The target is valine--tRNA ligase from Enterobacteriaceae, or a portion of it: MELLLRGCSADAERRVNENRGFLQTLARLESITVLPADDKGPVSVTKIIDGAELLIPMAGLINKEDELARLAKEVAKIEGEISRIENKLANEGFVGRAPEAVIAKEREKLEGYAEAKAKLIEQQAVIAAL

The starting design is a 70-residue minibinder: SLKKALKELKKEFKEFFKEQRKKYPYPEEFDKPILQVFILVAFVLNIPPKVPEKKIKELEKALEELKKEN

A model of the two together, with the target as the first chain:
Amino acid sequence: MELLLRGCSADAERRVNENRGFLQTLARLESITVLPADDKGPVSVTKIIDGAELLIPMAGLINKEDELARLAKEVAKIEGEISRIENKLANEGFVGRAPEAVIAKEREKLEGYAEAKAKLIEQQAVIAAL
Amino acid sequence: SLKKALKELKKEFKEFFKEQRKKYPYPEEFDKPILQVFILVAFVLNIPPKVPEKKIKELEKALEELKKEN
Repeated sequence: MELLLRGCSADAERRVNENRGFLQTLARLESITVLPADDKGPVSVTKIIDGAELLIPMAGLINKEDELARLAKEVAKIEGEISRIENKLANEGFVGRAPEAVIAKEREKLEGYAEAKAKLIEQQAVIAAL
Repeated sequence: SLKKALKELKKEFKEFFKEQRKKYPYPEEFDKPILQVFILVAFVLNIPPKVPEKKIKELEKALEELKKEN
């Protein structure tokens, strides 16, 4: 696991440097790097602690290929469910014969699947940009 | 007490990791190692330049207990 630090005061940077071996050993860090304050850094889990910004790069936490494959499979499954419901609602025989409550439930399912798909597509973009 | 403070901290960080995974889906198994990094850095930033060995051992024991709570 890699740790990046941004926005360190001189005192904070000194403390980290004086205790580098302690931190790397106990936290099992491969490296600790102090970034310039204006360095964007990699996509990371980020937390501010005592004014210092801690970044743990996401690339070391995620298998990009495996995660993209998993997301693609989930999207394809949801797209199949959306298509089935859309075909049902486009069928005038079904819409004309089914109780209004049944039709409302199908539309509610469609909204849920559309929302779930949108979230997965956002996750795909985030993972692809890693 | 130390135990009470650790339980409250664990609860706060559980919510933090939940929010972080909304942005970037990383495995939950990294929550504990990441929390350890945050605790250790907070400790270093708030201690005297020389850390007594007894305090280091107490911190190591507390971190081991956090690992076992999963």

The site has a largely hydrophobic strand surface, including target V45, I49, L54 and I56, beside a helix bearing R15, F22 and L26. The binder's second helix lies across both. All structures and binding outcomes here are computed, not measured. Each variant is built on and compared with the incumbent, the best design so far.

Would you expect E15K/P49G to loosen the binder's hold?

Result: No, the predicted hold tightens, and this becomes the incumbent. Binder position 15 makes no steady contact either way. In the loop, binder G49 and V51 gain backbone hydrogen bonds to target N19. Glycine may free the backbone, though neither change is tested alone.

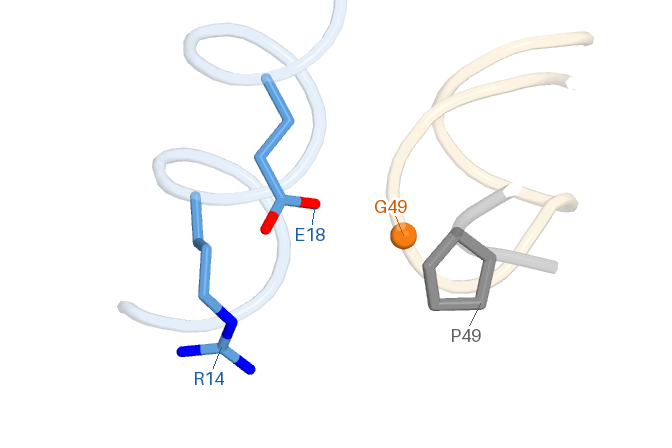
P49G near target R14 and E18, with the old side chain gray, the new residue orange and the target blue. The close-ups each come from a single predicted structure, whose polar contacts are dashed; the text counts only contacts that most of the models share.

If the incumbent acquires Y26G/F30Y, which way does binding move?

Result: Downward, by prediction. Binder loop residue 26 loses its packing against target V45, M58, L61 and I62. A new hydrogen bond from Y30 to the target's L61 backbone apparently cannot compensate.

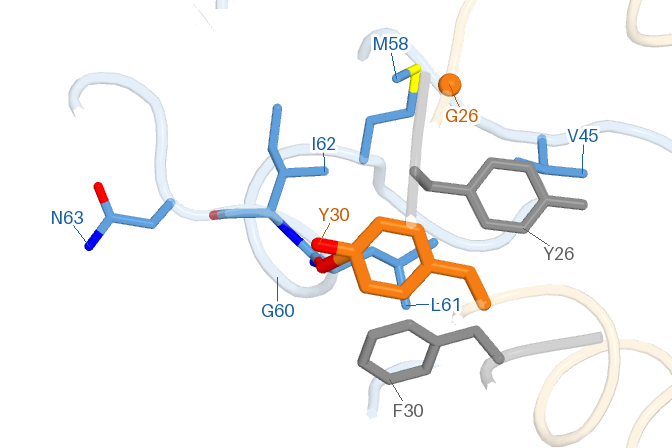
Y26G/F30Y with target V45, M58, L61 and I62.

Would Q20V/I47V tighten or loosen the grip?

Result: Neither, as modelled. Valine rests against target V45 as the first helix's glutamine does, and binder loop residue 47 still only grazes target R15.

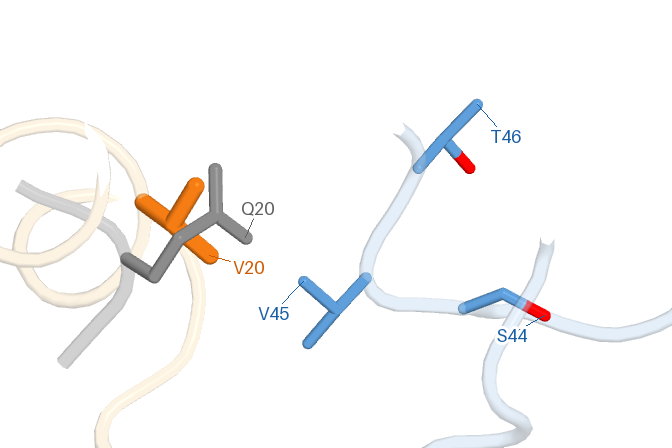
Q20V beside target S44, V45 and T46.

Is F38L/L40D expected to increase affinity?

Result: No; a large decrease is expected. In the second helix, the smaller L38 loses target L54 and I56, while D40 keeps target L26 but loses A27. Reduced packing and a charge beside hydrophobic residues may both contribute.

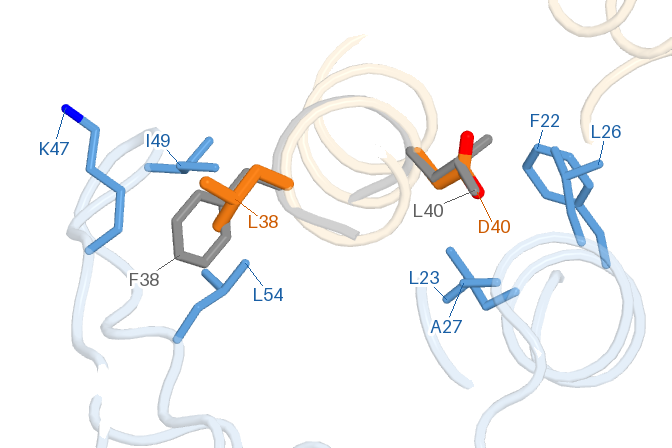
F38L/L40D with target L26, A27, K47, I49 and L54.

Could E60D cost the binder some grip?

Result: No, the computed grip stays much as before. The shorter acid in the third helix still reaches target L26.

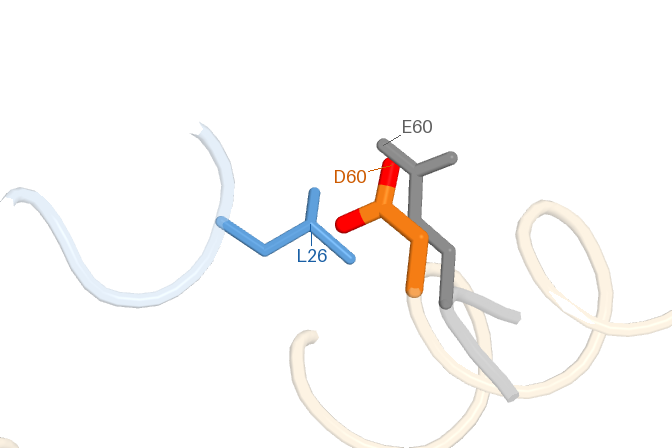
E60D beside target L26.

Would you expect I56Q to loosen the hold?

Result: No, the predicted hold is about the same. Both side chains lie against target F22, suggesting that this third-helix position need not be hydrophobic.

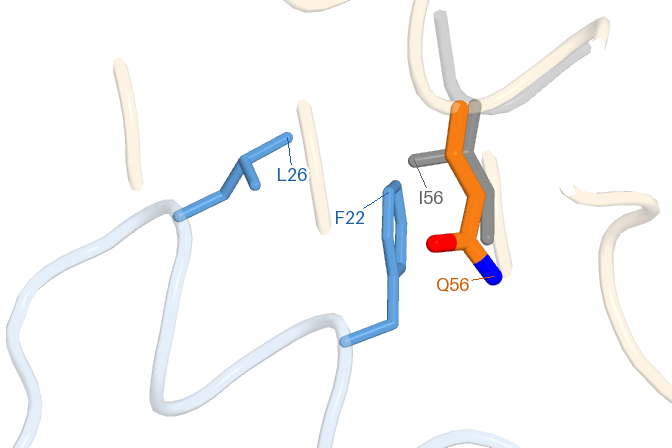
I56Q with target F22 and L26.

Suppose the incumbent acquires F13W/I34D: where does binding go?

Result: Sharply downward, by prediction. In the incumbent, F13 meets target K47, and I34 covers target V45 and I56. The variant cannot be placed reliably, so its contacts are unknown; charge on a hydrophobic patch is a plausible cause.

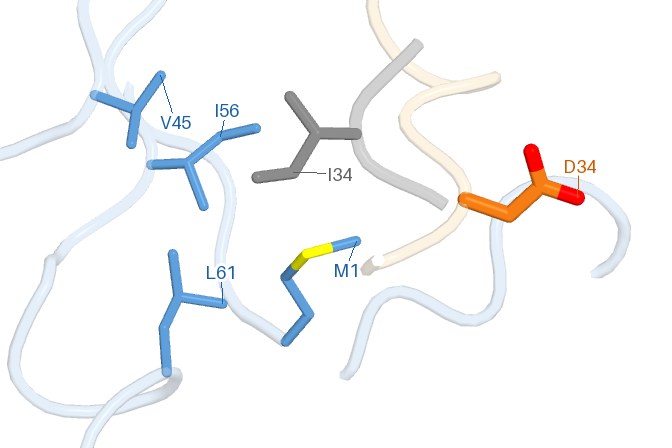
I34D, laid onto the earlier design's pose, with target M1, V45, I56 and L61.

Would I34P/L40D tighten or loosen the grip?

Result: Loosen it greatly, as modelled, leaving no dependable binding geometry. Both changes replace side chains facing hydrophobic patches, target V45 and I56 in one case, L26 and A27 in the other. Proline may also distort the second helix.

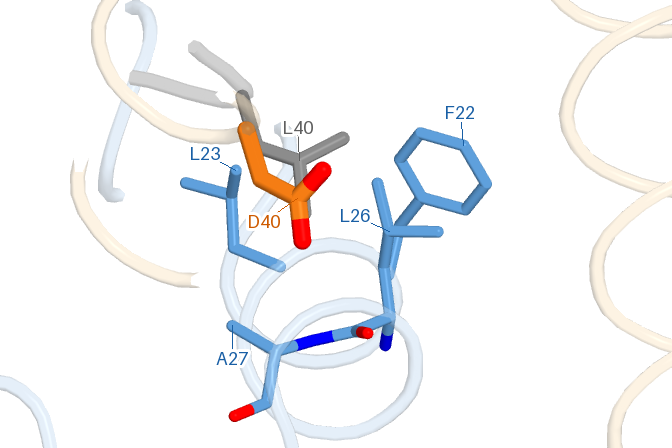
L40D with target F22, L23, L26 and A27.

Is F38D expected to increase affinity?

Result: No; a decrease is expected. Phenylalanine spans target K47, I49, L54 and I56, whereas aspartate keeps only I49. This lone change suggests that broad hydrophobic coverage matters more than an acid near the target's lysine.

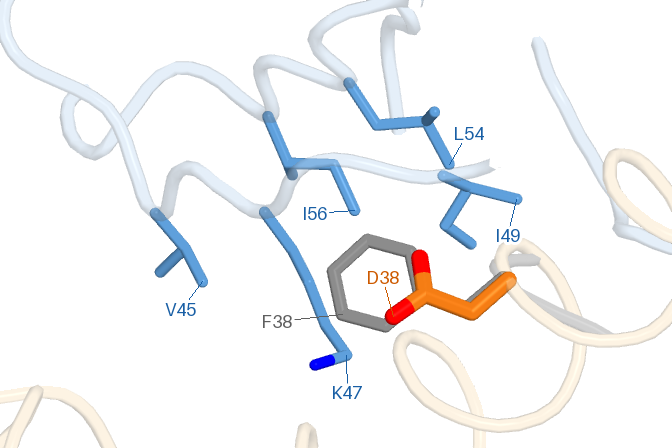
F38D with target K47, I49, L54 and I56.

Could P33Y/F38P cost the binder some grip?

Result: Yes, the predicted grip loosens greatly. Binder residue 33 remains marginal, brushing target M1 and now R28. P38 retains only target I49 from the ring's contacts, and probably disrupts its helix too.

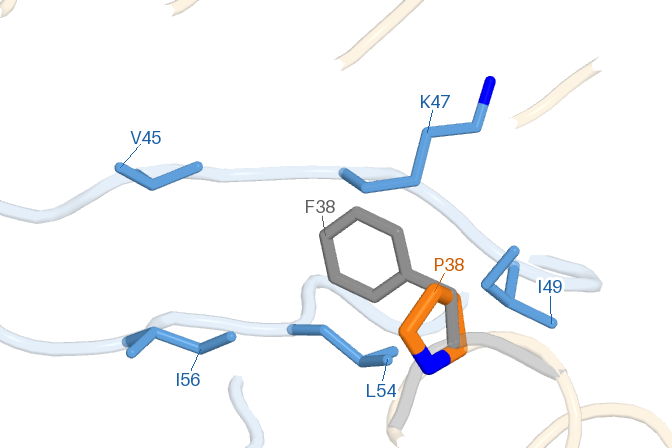
F38P with target K47, I49, L54 and I56.

Would you expect A42P/I47Y to loosen the hold?

Result: No, the modelled hold tightens, and both changes join the incumbent. Where alanine hardly reaches the strands, P42 sits against target I49 and L54. Y47 turns a glancing contact with target R15 into a backbone hydrogen bond, though the loop's bonds to target N19 disappear. Either change could account for the gain.

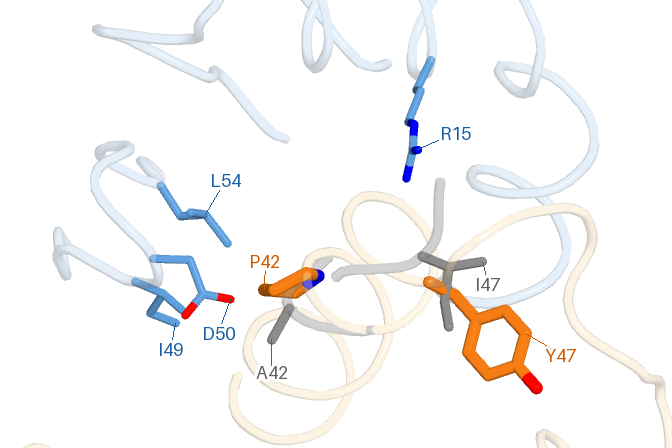
A42P/I47Y with target R15, I49, D50 and L54.

If the incumbent takes on P33A/L45A, which way does binding move?

Result: Probably nowhere; the prediction stays about flat. A33 settles against target M1. Binder residue 45 trades packing against target R15, V16 and L23 for A12, but keeps its backbone hydrogen bond to R15, which may explain the tolerance.

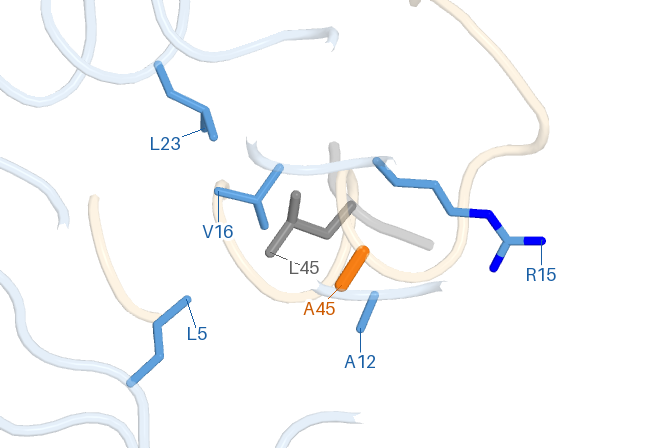
L45A with target A12, R15, V16 and L23.

Would P42L/V44R tighten or loosen the grip?

Result: Loosen it severely, by prediction. The incumbent's P42 meets target I49 and L54, and its V44 meets target F22 and L23. No trustworthy complex emerges for the variant; crowding by either larger side chain, or burial of arginine's charge, could be responsible.

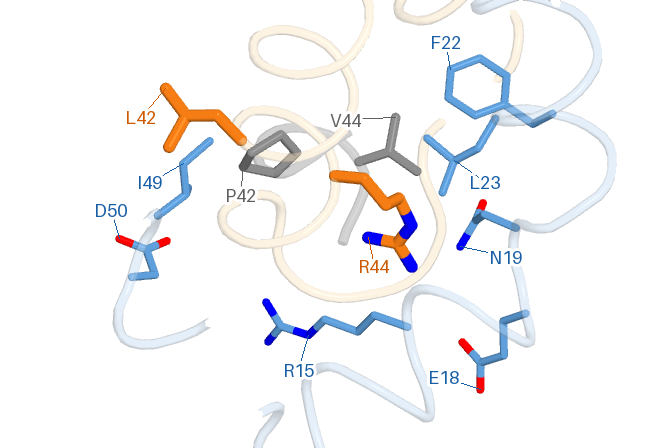
P42L/V44R with target F22, L23, I49 and D50.

Is E12R/F38M expected to increase affinity?

Result: No; a decrease is expected. Reversing the charge in the first helix removes a salt bridge to target K47. Methionine keeps target K47 and L54 but loses V45, I49 and I56. Either loss could matter.

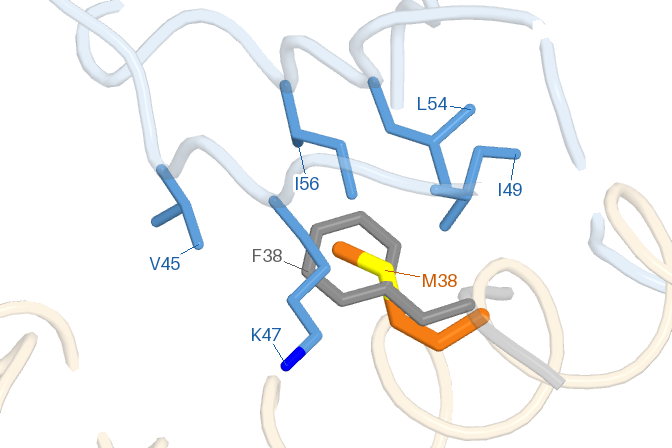
F38M with target V45, K47, I49, L54 and I56.

Could I34A/V41I cost the binder some grip?

Result: Yes, the computed grip loosens. Alanine loses target V45 and only skims M1 and I56. I41 adds target L23 and L54 to its contact with L3, apparently too little to offset the gap.

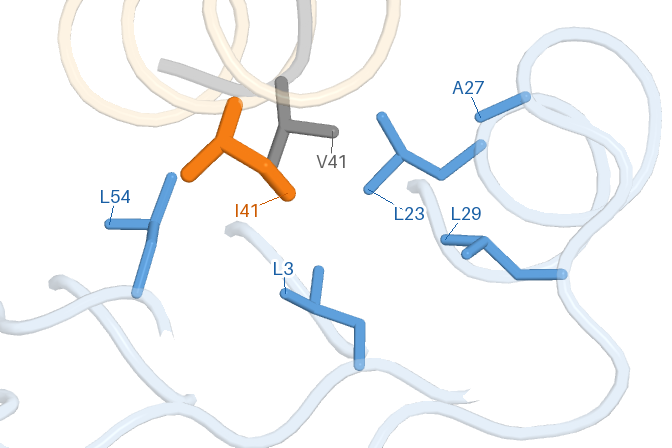
V41I with target L3, L23 and L54.

Would you expect F30S/I56S to loosen the hold?

Result: No, the predicted hold hardly changes. S30 nearly lets go of target L61, and S56 keeps target F22 but loses L26. Others may compensate, as binder I34 picks up target L61, and binder L40 and F43 reach target F22.

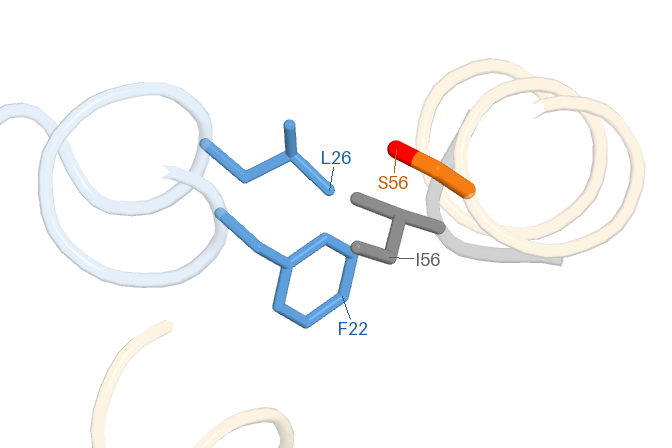
I56S with target F22 and L26, the old binder laid onto the new pose.

Suppose the incumbent acquires L40K: where does binding go?

Result: Upward, by prediction, and the change is kept. Lysine preserves leucine's packing against target L26 and adds a hydrogen bond to that residue's backbone. Its long stem and amino tip plausibly suit the end of this target helix, where aspartate could offer neither the reach nor a donor.

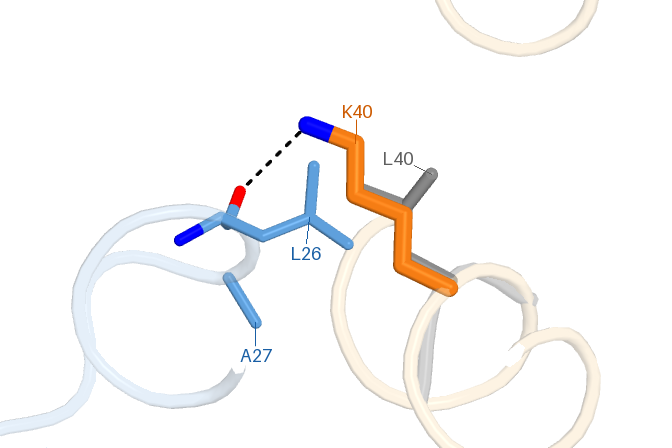
L40K beside target L26 and A27.

Would Y26I/I34F tighten or loosen the grip?

Result: Loosen it greatly, as modelled. I26 keeps target M58 and L61 but loses V45 and I62. F34 retains isoleucine's partners and adds target L61, so any penalty for its bulk is not evident. The contacts do not fully explain so large a drop.

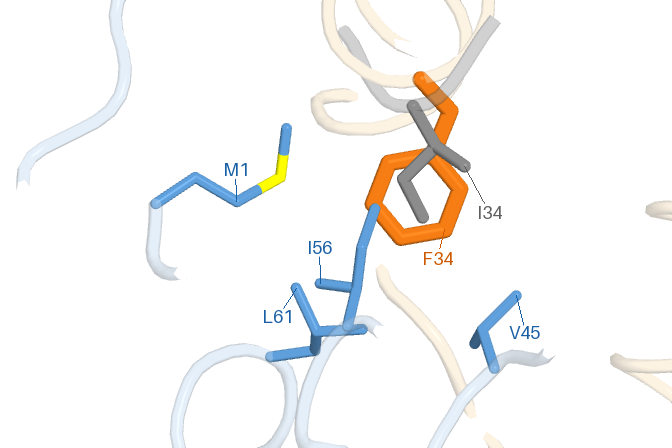
I34F with target M1, V45, I56 and L61.

The best design overall carries E15K/L40K/A42P/I47Y/P49G, has a confidently modelled interface, and is predicted to bind far better than the start: SLKKALKELKKEFKKFFKEQRKKYPYPEEFDKPILQVFIKVPFVLNYPGKVPEKKIKELEKALEELKKEN

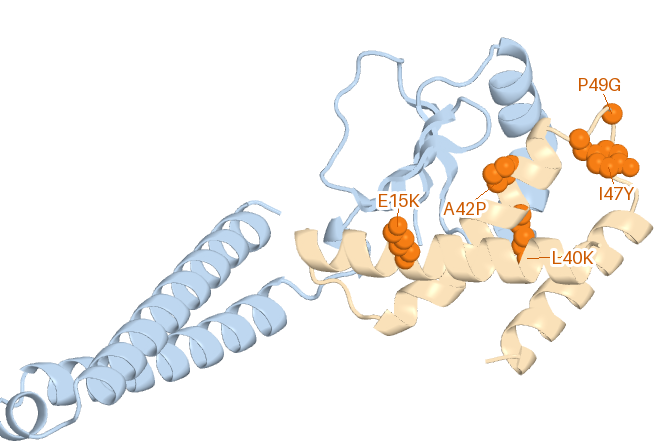
The final complex, with the target pale blue, the binder pale orange and the side chains that differ from the start as orange spheres.

So what does this target want from a binder? The predictions favor a helix that presents hydrophobic side chains to the target's strands. The clearest case is binder F38, whose ring spans target V45, K47, I49, L54 and I56; every variant replacing it fares worse. The same holds for binder I34 and the loop aromatic Y26, although these are only changed alongside other residues. Binder V37, V41 and P42 complete that surface, while the compact V44 lies against target F22 and L23.

Around this core, the favored design makes polar contacts: binder K40 bonds to the backbone of target L26, binder E12 pairs with target K47, and the backbone of binder V44, L45, Y47 and G49 engages target R15. Binder positions 20, 30, 33, 45, 56 and 60 appear more forgiving of side-chain identity.

The predictions disfavor an acid or a smaller side chain at binder position 38. With the caution that paired changes share the blame, they also argue against acids at 34 or 40, shrinking 26 or 34, and enlarging 42 and 44 together. Proline seems to depend on its place: it appears in much poorer variants at 34 and 38, but in an improved one at 42, where it packs against the target's strands.